Fitting a minibinder to a helical patch on an actinomycete carrier domain

The chemical problem at this site was how to cover an exposed leucine and phenylalanine while accommodating the hydroxyls, amides and charges around them. Burying hydrophobic surface is generally favorable, but a polar group that loses its water needs a new partner. The target was a carrier domain-containing protein from Actinomycetes, and the design was an 86-residue minibinder. Every structure and binding outcome here came from computation rather than experiment.

Target sequence: MMAIERLCELPPAERRAGLEDLVVAEFKTTLMMADDEDLPFDMSYFELGFTSLGITEVKERLETQLGRSVSTNVLFNSPTMERLIAYLADEVLADIFGSMPVDERDTSP

Starting binder: SLFEKLSPEGQKILEDMIKAFKILEKTPDEELEFFLIKDFVERIVKFYRENGDISSYEILKEVLKEETGKDLDKIIKEYEEKLKNQ

Folding the sequences together gives this model.
């Protein structure tokens, strides 16, 4: 079963934490980290030792699990897990999180 | 083999390049290619070209060509030209 289906089965209040767990797991897999090791969400993952290939592999695994495209630009130009998680929740998975960017709706002159 | 003559760092760079080019061959993405090539060129320039380690650089080039058909001199030249034309 795809991860997006598992996220949809969670109560709405739990979906953000489920997404965070998914993203953390993919980054830990790439570095072969133990489950109990901490990954800072607000530090550049390139400063944490991830290579561009490693981030590419995270991108591919997330795309496979979610069945949706993940922006290369976001991954490489906004390189923290915090920003990636926000991007996924607010833009890629907006339909399952019920998110609509307020600024896009307020485009009137 | 030539691969085994590389330092562990050189072996890792080469393994990563081979994997990256296979990914790009399957799913072409120009933006992703730029970021991957940038990372590889910077790592190669730092460790081999700037230190004058010509033999290690030539090993990298030879094995990359055998495994992927890619020409490392051309890759670096094209990347450096993109930087000039910004």

At the start, the binder's first helix laid D16 and K19 against target L53, and I23 against target T56. In the following loop, D29 hydrogen-bonded to target T72. On the binder's second helix, E31 met target T72 and N73, L32 spanned target T56, T72 and F76, and F35 shared the latter two. Binder L36 covered target S52 and L53, with D39 also resting on that serine.

Step 1 was L32N+R49K, and it seemed from the prediction that this variant bound more strongly than the starting design. N32 gave up the leucine's contact with target F76, stayed against T56 and T72, and added a hydrogen bond to T56. Binder K19 gained a salt bridge to target E57, while binder F35 left target T72 and gained a backbone hydrogen bond with target S52. Position 49 had no lasting contact, so I suspect the benefit came from placing an amide between two threonines. Both mutations were kept.

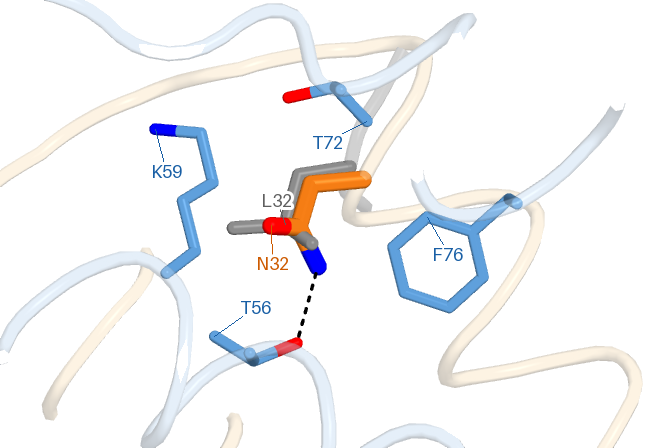
Binder L32N beside target T56, K59, T72 and F76, with the old side chain gray, the new one orange and target residues blue. Throughout, dashed lines are the polar contacts of just the one model drawn; the discussion ignores those that don't recur across predictions.

Step 2 was L14A+K26R, and the predicted affinity exceeded that of the best design so far. Both positions lay on the first helix, and neither had steadily touched the target. R26 now formed a salt bridge with target E60, plausibly because arginine reaches farther than lysine and offers a carboxylate more hydrogen bond donors. A14 stayed out of the interface, though it could have acted indirectly. Both were carried forward.

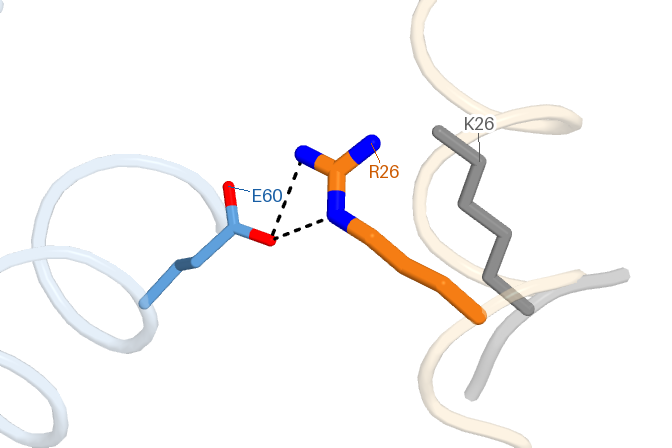
Binder K26R beside target E60.

Step 3, E31Q+N32D, was worth a look because it greatly impaired predicted binding. Q31 still touched target T72 but lost the glutamate's packing and hydrogen bond with N73. D32 left target T56 for a salt bridge with K59 and a hydrogen bond to T72, and the backbone bond between binder F35 and target S52 disappeared. The new partners apparently did not make up for the old, and the pair was dropped.

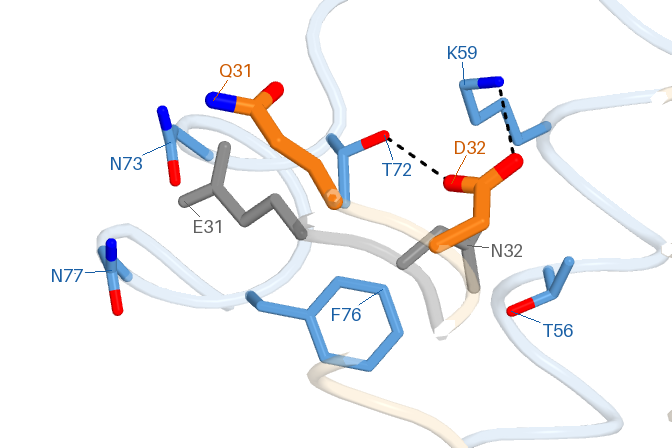
Binder E31Q+N32D with target T56, K59, T72, N73, F76 and N77.

The way I saw it, E25D+F35I in step 4 was a gain for modelled binding. I35 lay against target F76, as the phenylalanine had, and position 25 made no regular contact in either form. Target S52 lost both the backbone bond with binder position 35 and its packing with binder D39, so the contacts did not explain the gain. A compact, branched side chain may simply have fitted better beside the target's ring. Both mutations stayed.

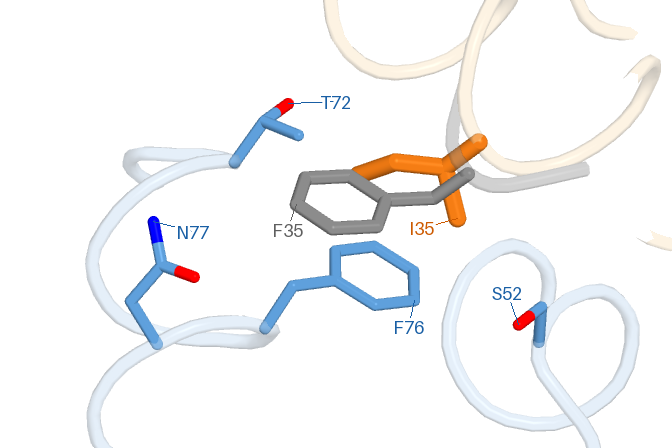
Binder F35I with target S52, T72, F76 and N77.

In step 5, D16E+N32L probably left the binder holding on far less tightly, going by the prediction. E16 rested on target L53 just as the aspartate had. L32 regained target F76 but could not hydrogen-bond to T56, and binder D29 lost a salt bridge it had been making with target K59. Extra hydrophobic contact seemed a poor trade for those polar links, and neither mutation was kept.

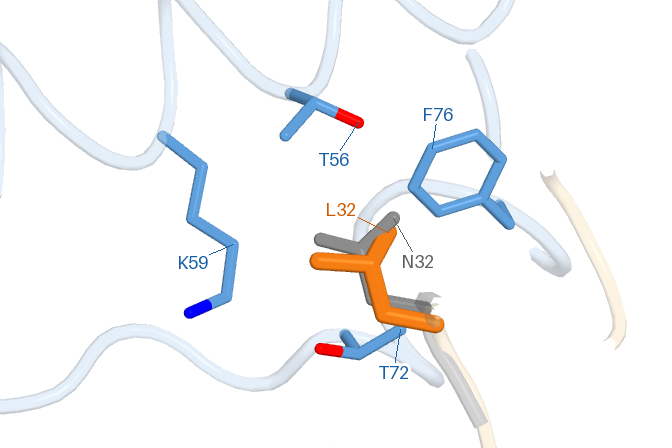
Binder N32L with target T56, K59, T72 and F76.

Step 6 was I35F+L36F, and this variant seemed to bind much less strongly in the model than the best design so far. F35 still met target F76, and F36 met target S52, L53 and T56, so the rings found no new partners. Meanwhile binder I23 lost target E60, and binder D29 lost its bridge to target K59. Two adjacent bulky rings may have shifted the binder's seating. The pair was discarded.

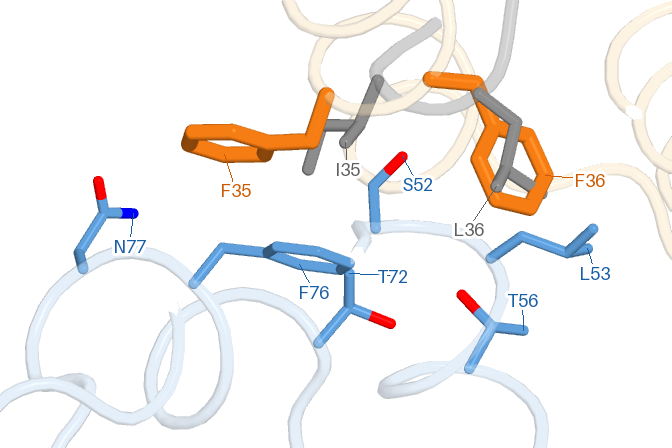
Binder I35F+L36F among target S52, L53, T56, T72, F76 and N77.

The computed affinity conferred by R26K+N32L in step 7 trailed far behind that of the best design so far. Lysine preserved the salt bridge with target E60 here, while L32 again exchanged the hydrogen bond to target T56 for contact with F76. That exchange was the visible change, although it did not obviously account for so large a drop. Neither mutation was retained.

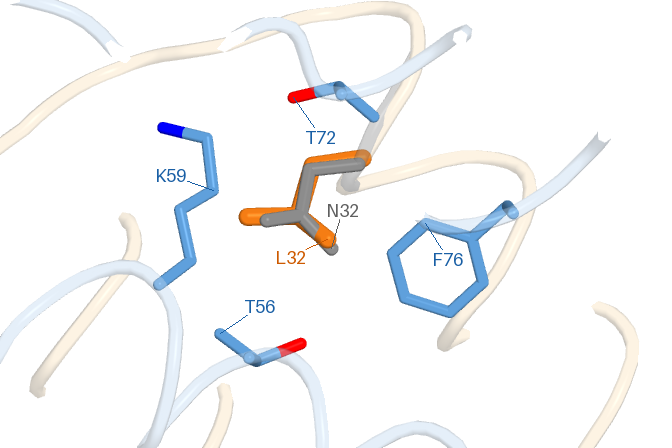
Binder N32L near target T56, K59, T72 and F76.

Step 8, E31D+N32L, deserved a look because it impaired modelled binding. With one methylene fewer, D31 only grazed target T72 and N73, where the glutamate had lain against both. L32 once more reached target F76 and lacked the bond to T56. Either change on the second helix could have contributed, and both were set aside.

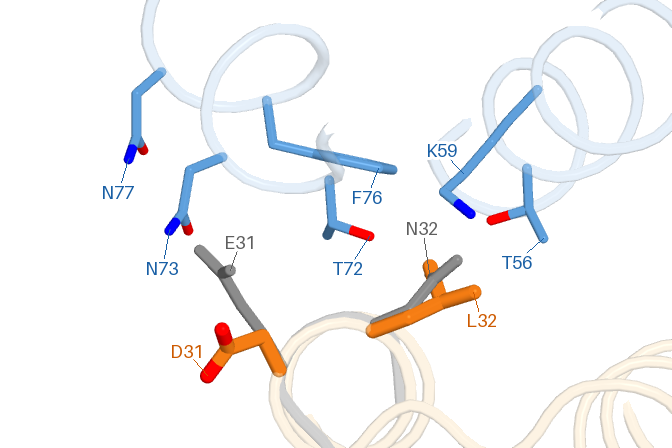
Binder E31D+N32L with target T56, K59, T72, N73, F76 and N77.

As I read it, D16M+N32D in step 9 was a large loss for predicted binding. The variant could not be placed reliably on the target, so there were no new contacts to interpret. Previously binder D16 had touched target L53, and binder N32 had hydrogen-bonded to target T56. Aspartate lacks asparagine's donor group and is costlier to bury, which might have mattered both here and in step 3. The pair was dropped.

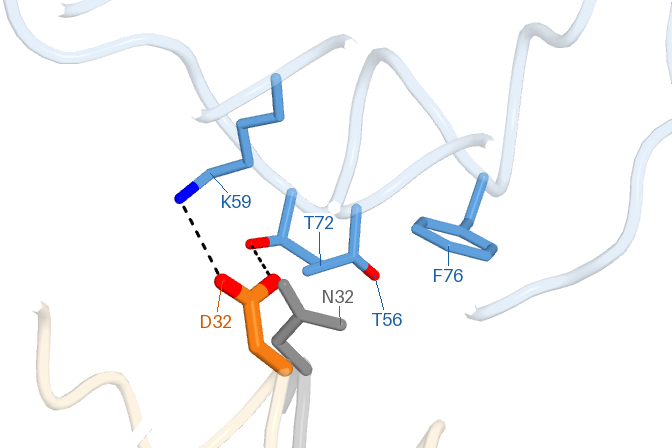
Binder N32D with target T56, K59, T72 and F76.

In step 10, R26K+I35F probably loosened the binder's hold, according to the model. K26 made no lasting contact this time, so the bridge to target E60 was gone. F35 stayed on target F76 and recovered the backbone bond with S52, and binder D39 settled against that serine again. Those regained contacts did not rescue the variant, so R26 and I35 remained.

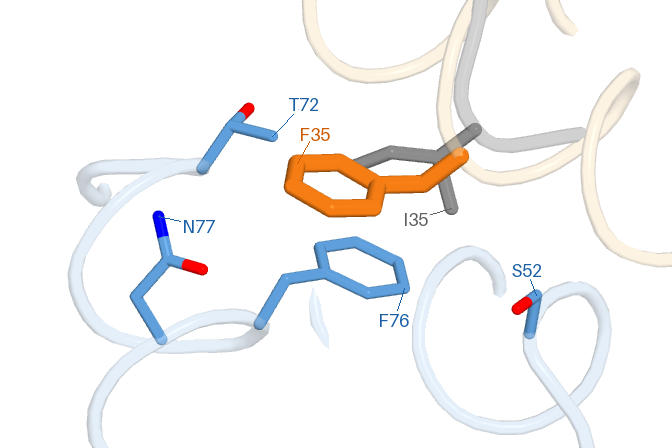
Binder I35F with target S52, T72, F76 and N77.

Step 11 was I23M+R26G, which seemed from the computation to bind far more weakly than the best design so far. No dependable bound arrangement emerged. Binder I23 had lain across target T56 and E60, with R26 pairing with that same glutamate. Glycine removed the charge and may have loosened the first helix, while methionine replaced a rigid side chain with a flexible one. Both were rejected.

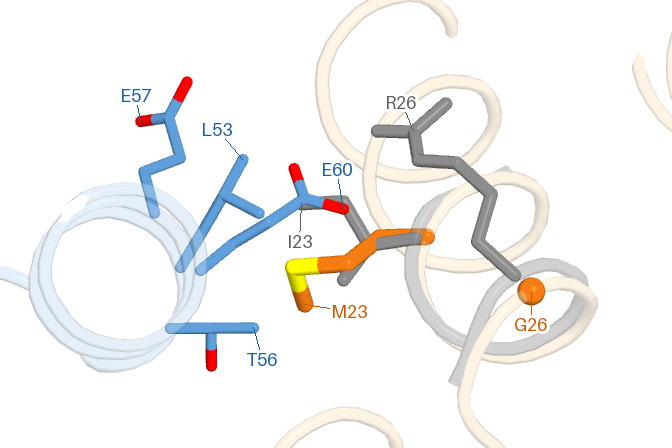
Binder I23M+R26G laid onto the earlier design's pose, with target L53, T56, E57 and E60.

The affinity expected from D16H+E31N in step 12 fell well short of that of the best design so far. Again the binder's placement was uncertain. The mutations altered two separate contacts, binder D16 on target L53 and binder E31 on target T72 and N73, and removed a negative charge from each. I could not tell which mattered more, and neither was kept.

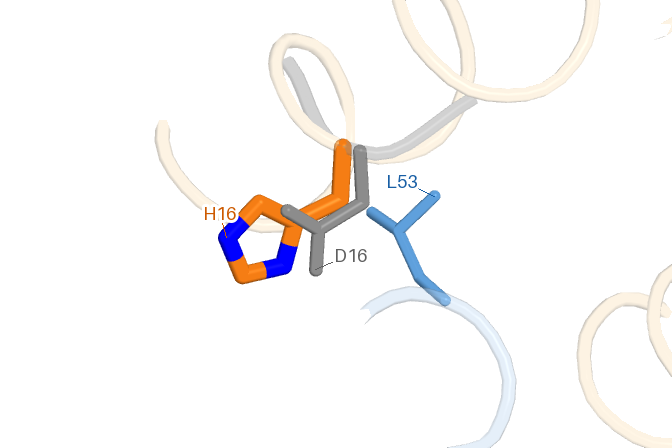
Binder D16H laid onto the earlier design's pose, beside target L53.

Step 13, N32L+I35Y, was worth examining because it sharply reduced predicted binding. Y35 kept target F76, added T72 and hydrogen-bonded to N77, while binder D39 gained packing on target S52. L32 also reached target F76, at the usual cost of the T56 hydrogen bond. More contacts did not mean a better fit, perhaps because leucine and tyrosine crowded the same patch. The pair was discarded.

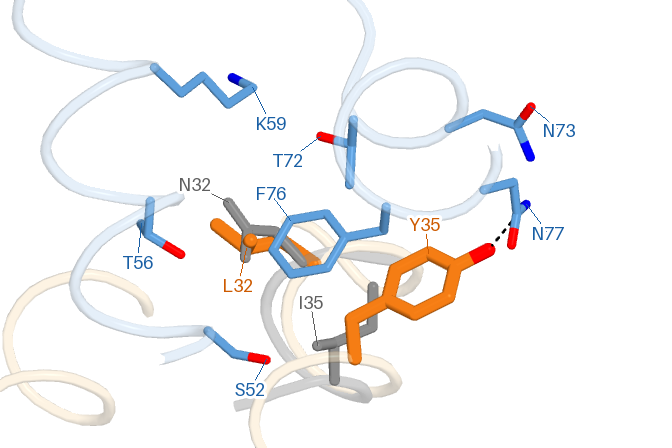
Binder N32L+I35Y among target S52, T56, K59, T72, N73, F76 and N77.

To my eye, I23V+E31D in step 14 was a heavy loss for computed binding. Each mutation removed one carbon. V23 still touched target E60 but no longer reached T56, and D31 lost target N73 and only brushed T72. I inferred that side chain reach mattered at one or both positions. The longer residues stayed.

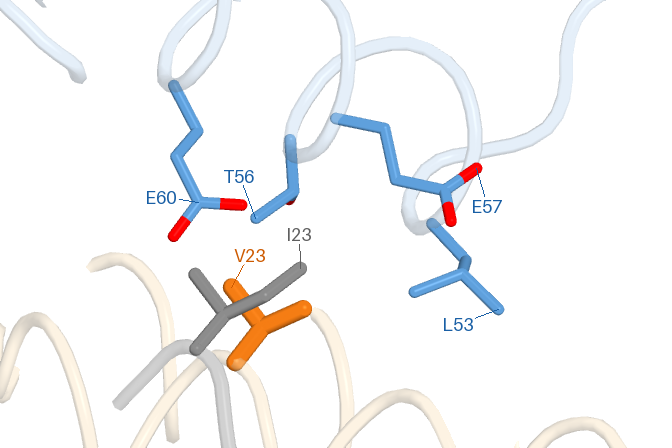
Binder I23V with target L53, T56, E57 and E60.

In step 15, D16R+L36P probably left the binder far less tightly bound, as modelled, and gave no trustworthy complex to inspect. Binder L36 had covered target S52, L53 and T56 from within the second helix, where proline would tend to break backbone hydrogen bonding. Arginine also reversed the charge at a position that had touched target L53. Either could have been disruptive, and both were dropped.

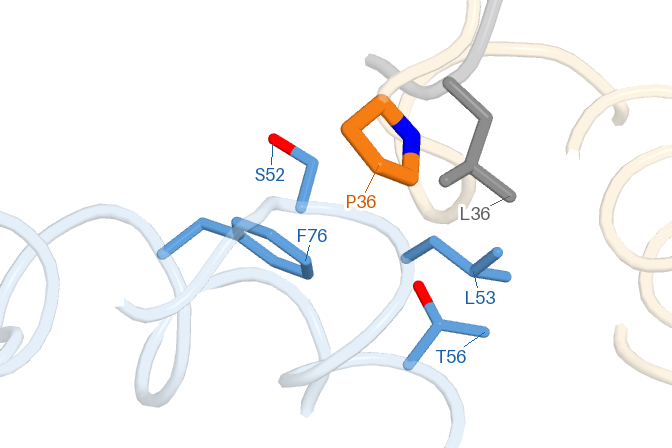
Binder L36P laid onto the earlier design's pose, with target S52, L53, T56 and F76.

Step 16 was D16N+R26L, and the variant appeared in the prediction to bind much less strongly than the best design so far. Its position on the target was unresolved. Leucine could not have reproduced arginine's salt bridge with target E60, which offered one explanation, but neutralizing binder D16 beside target L53 might also have counted. Neither mutation was carried forward.

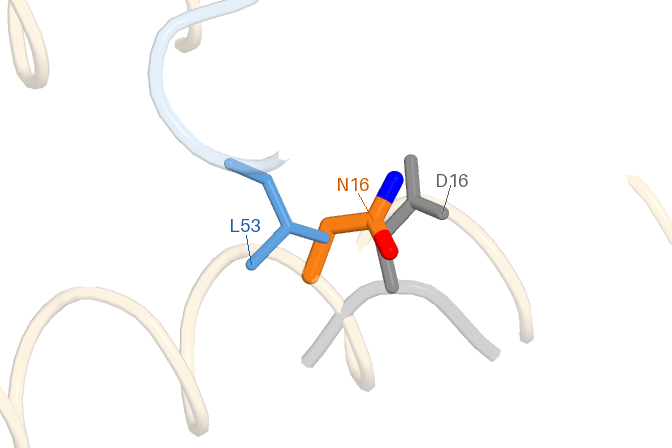
Binder D16N beside target L53.

The predicted affinity of N32L+N51S in step 17 trailed that of the best design so far. Binder position 51 had no stable target contact before or after, making this a relatively clean look at position 32. Leucine gained target F76 and lost the hydrogen bond to T56, and the bridge from binder D29 to target K59 went too. This supported my reading of step 1, and the pair was set aside.

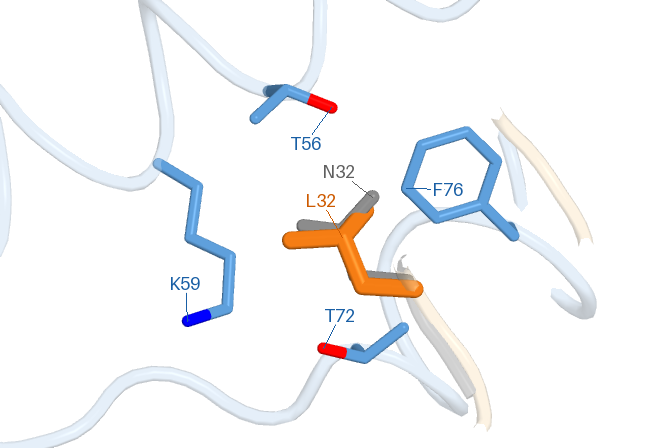
Binder N32L alongside target T56, K59, T72 and F76.

Step 18, A20E+L36F, merited a look because it severely impaired modelled binding, with no convincing placement on the target. Binder A20 had only skimmed target L53, while binder L36 had lain against target S52, L53 and T56. Adding both a carboxylate and a ring may have overcrowded the space around the target leucine, though that remained a guess. Both were rejected.

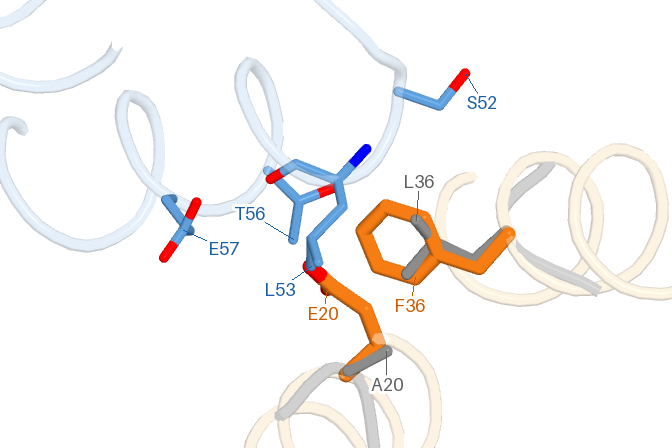
Binder A20E+L36F laid onto the earlier design's pose, with target S52, L53, T56 and E57.

The way I saw it, T27K+I35M in step 19 was a loss for predicted binding. In the binder's loop, K27 turned a glancing contact with target E63 into a salt bridge. M35 kept target F76 and gained the backbone bond with S52, which binder D39 also packed against. These additions did not explain the decline, though methionine may have fitted less snugly than isoleucine. Neither was kept.

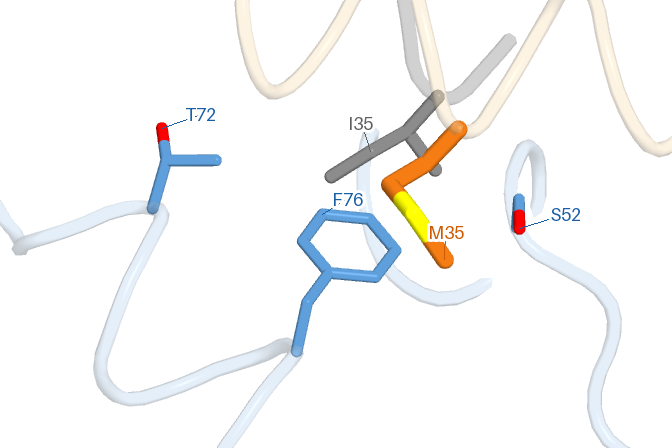
Binder I35M with target S52, T72 and F76.

The best design overall was the one from step 4, carrying L14A+E25D+K26R+L32N+F35I+R49K. It was predicted to bind far better than the start, and its interface was modelled with confidence.

Final binder: SLFEKLSPEGQKIAEDMIKAFKILDRTPDEENEFILIKDFVERIVKFYKENGDISSYEILKEVLKEETGKDLDKIIKEYEEKLKNQ

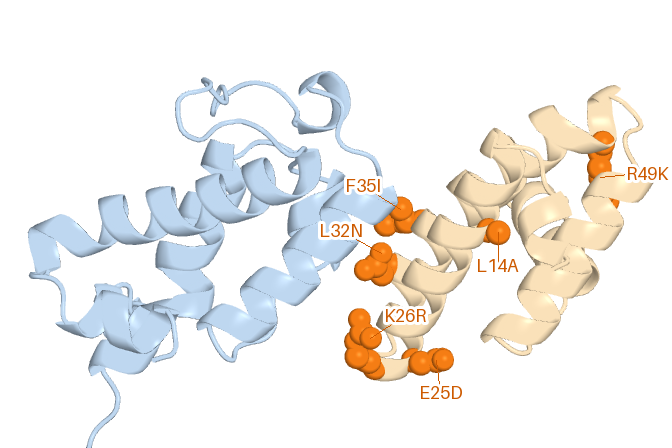
The whole final complex, with the target pale blue, the binder pale orange and side chains that differ from the start as orange spheres.

Because mutations always came in pairs, the preferences at single positions remained inferences. The predictions most consistently favored a small neutral amide at binder position 32, lying against target T56 and T72 and hydrogen-bonding to T56. Around it they favored medium-sized aliphatic side chains: I23 on target T56 and E60, I35 on target F76, and L36 on target S52, L53 and T56.

At the rim, the favored design matched charges, pairing binder K19 with target E57, R26 with target E60, and D29 with target K59, with D29 also hydrogen-bonding to target T72. It kept D16 against target L53, a full-length E31 against target T72 and N73, and D39 hydrogen-bonded to target S52.

The predictions argued against variants with leucine or aspartate at binder position 32, aromatic rings at 35 or 36, methionine at 35, proline at 36, shorter side chains at 23 or 31, or replacements for D16 or R26. They favored a compact fit with well-matched polar partners over added bulk or simply more contacts.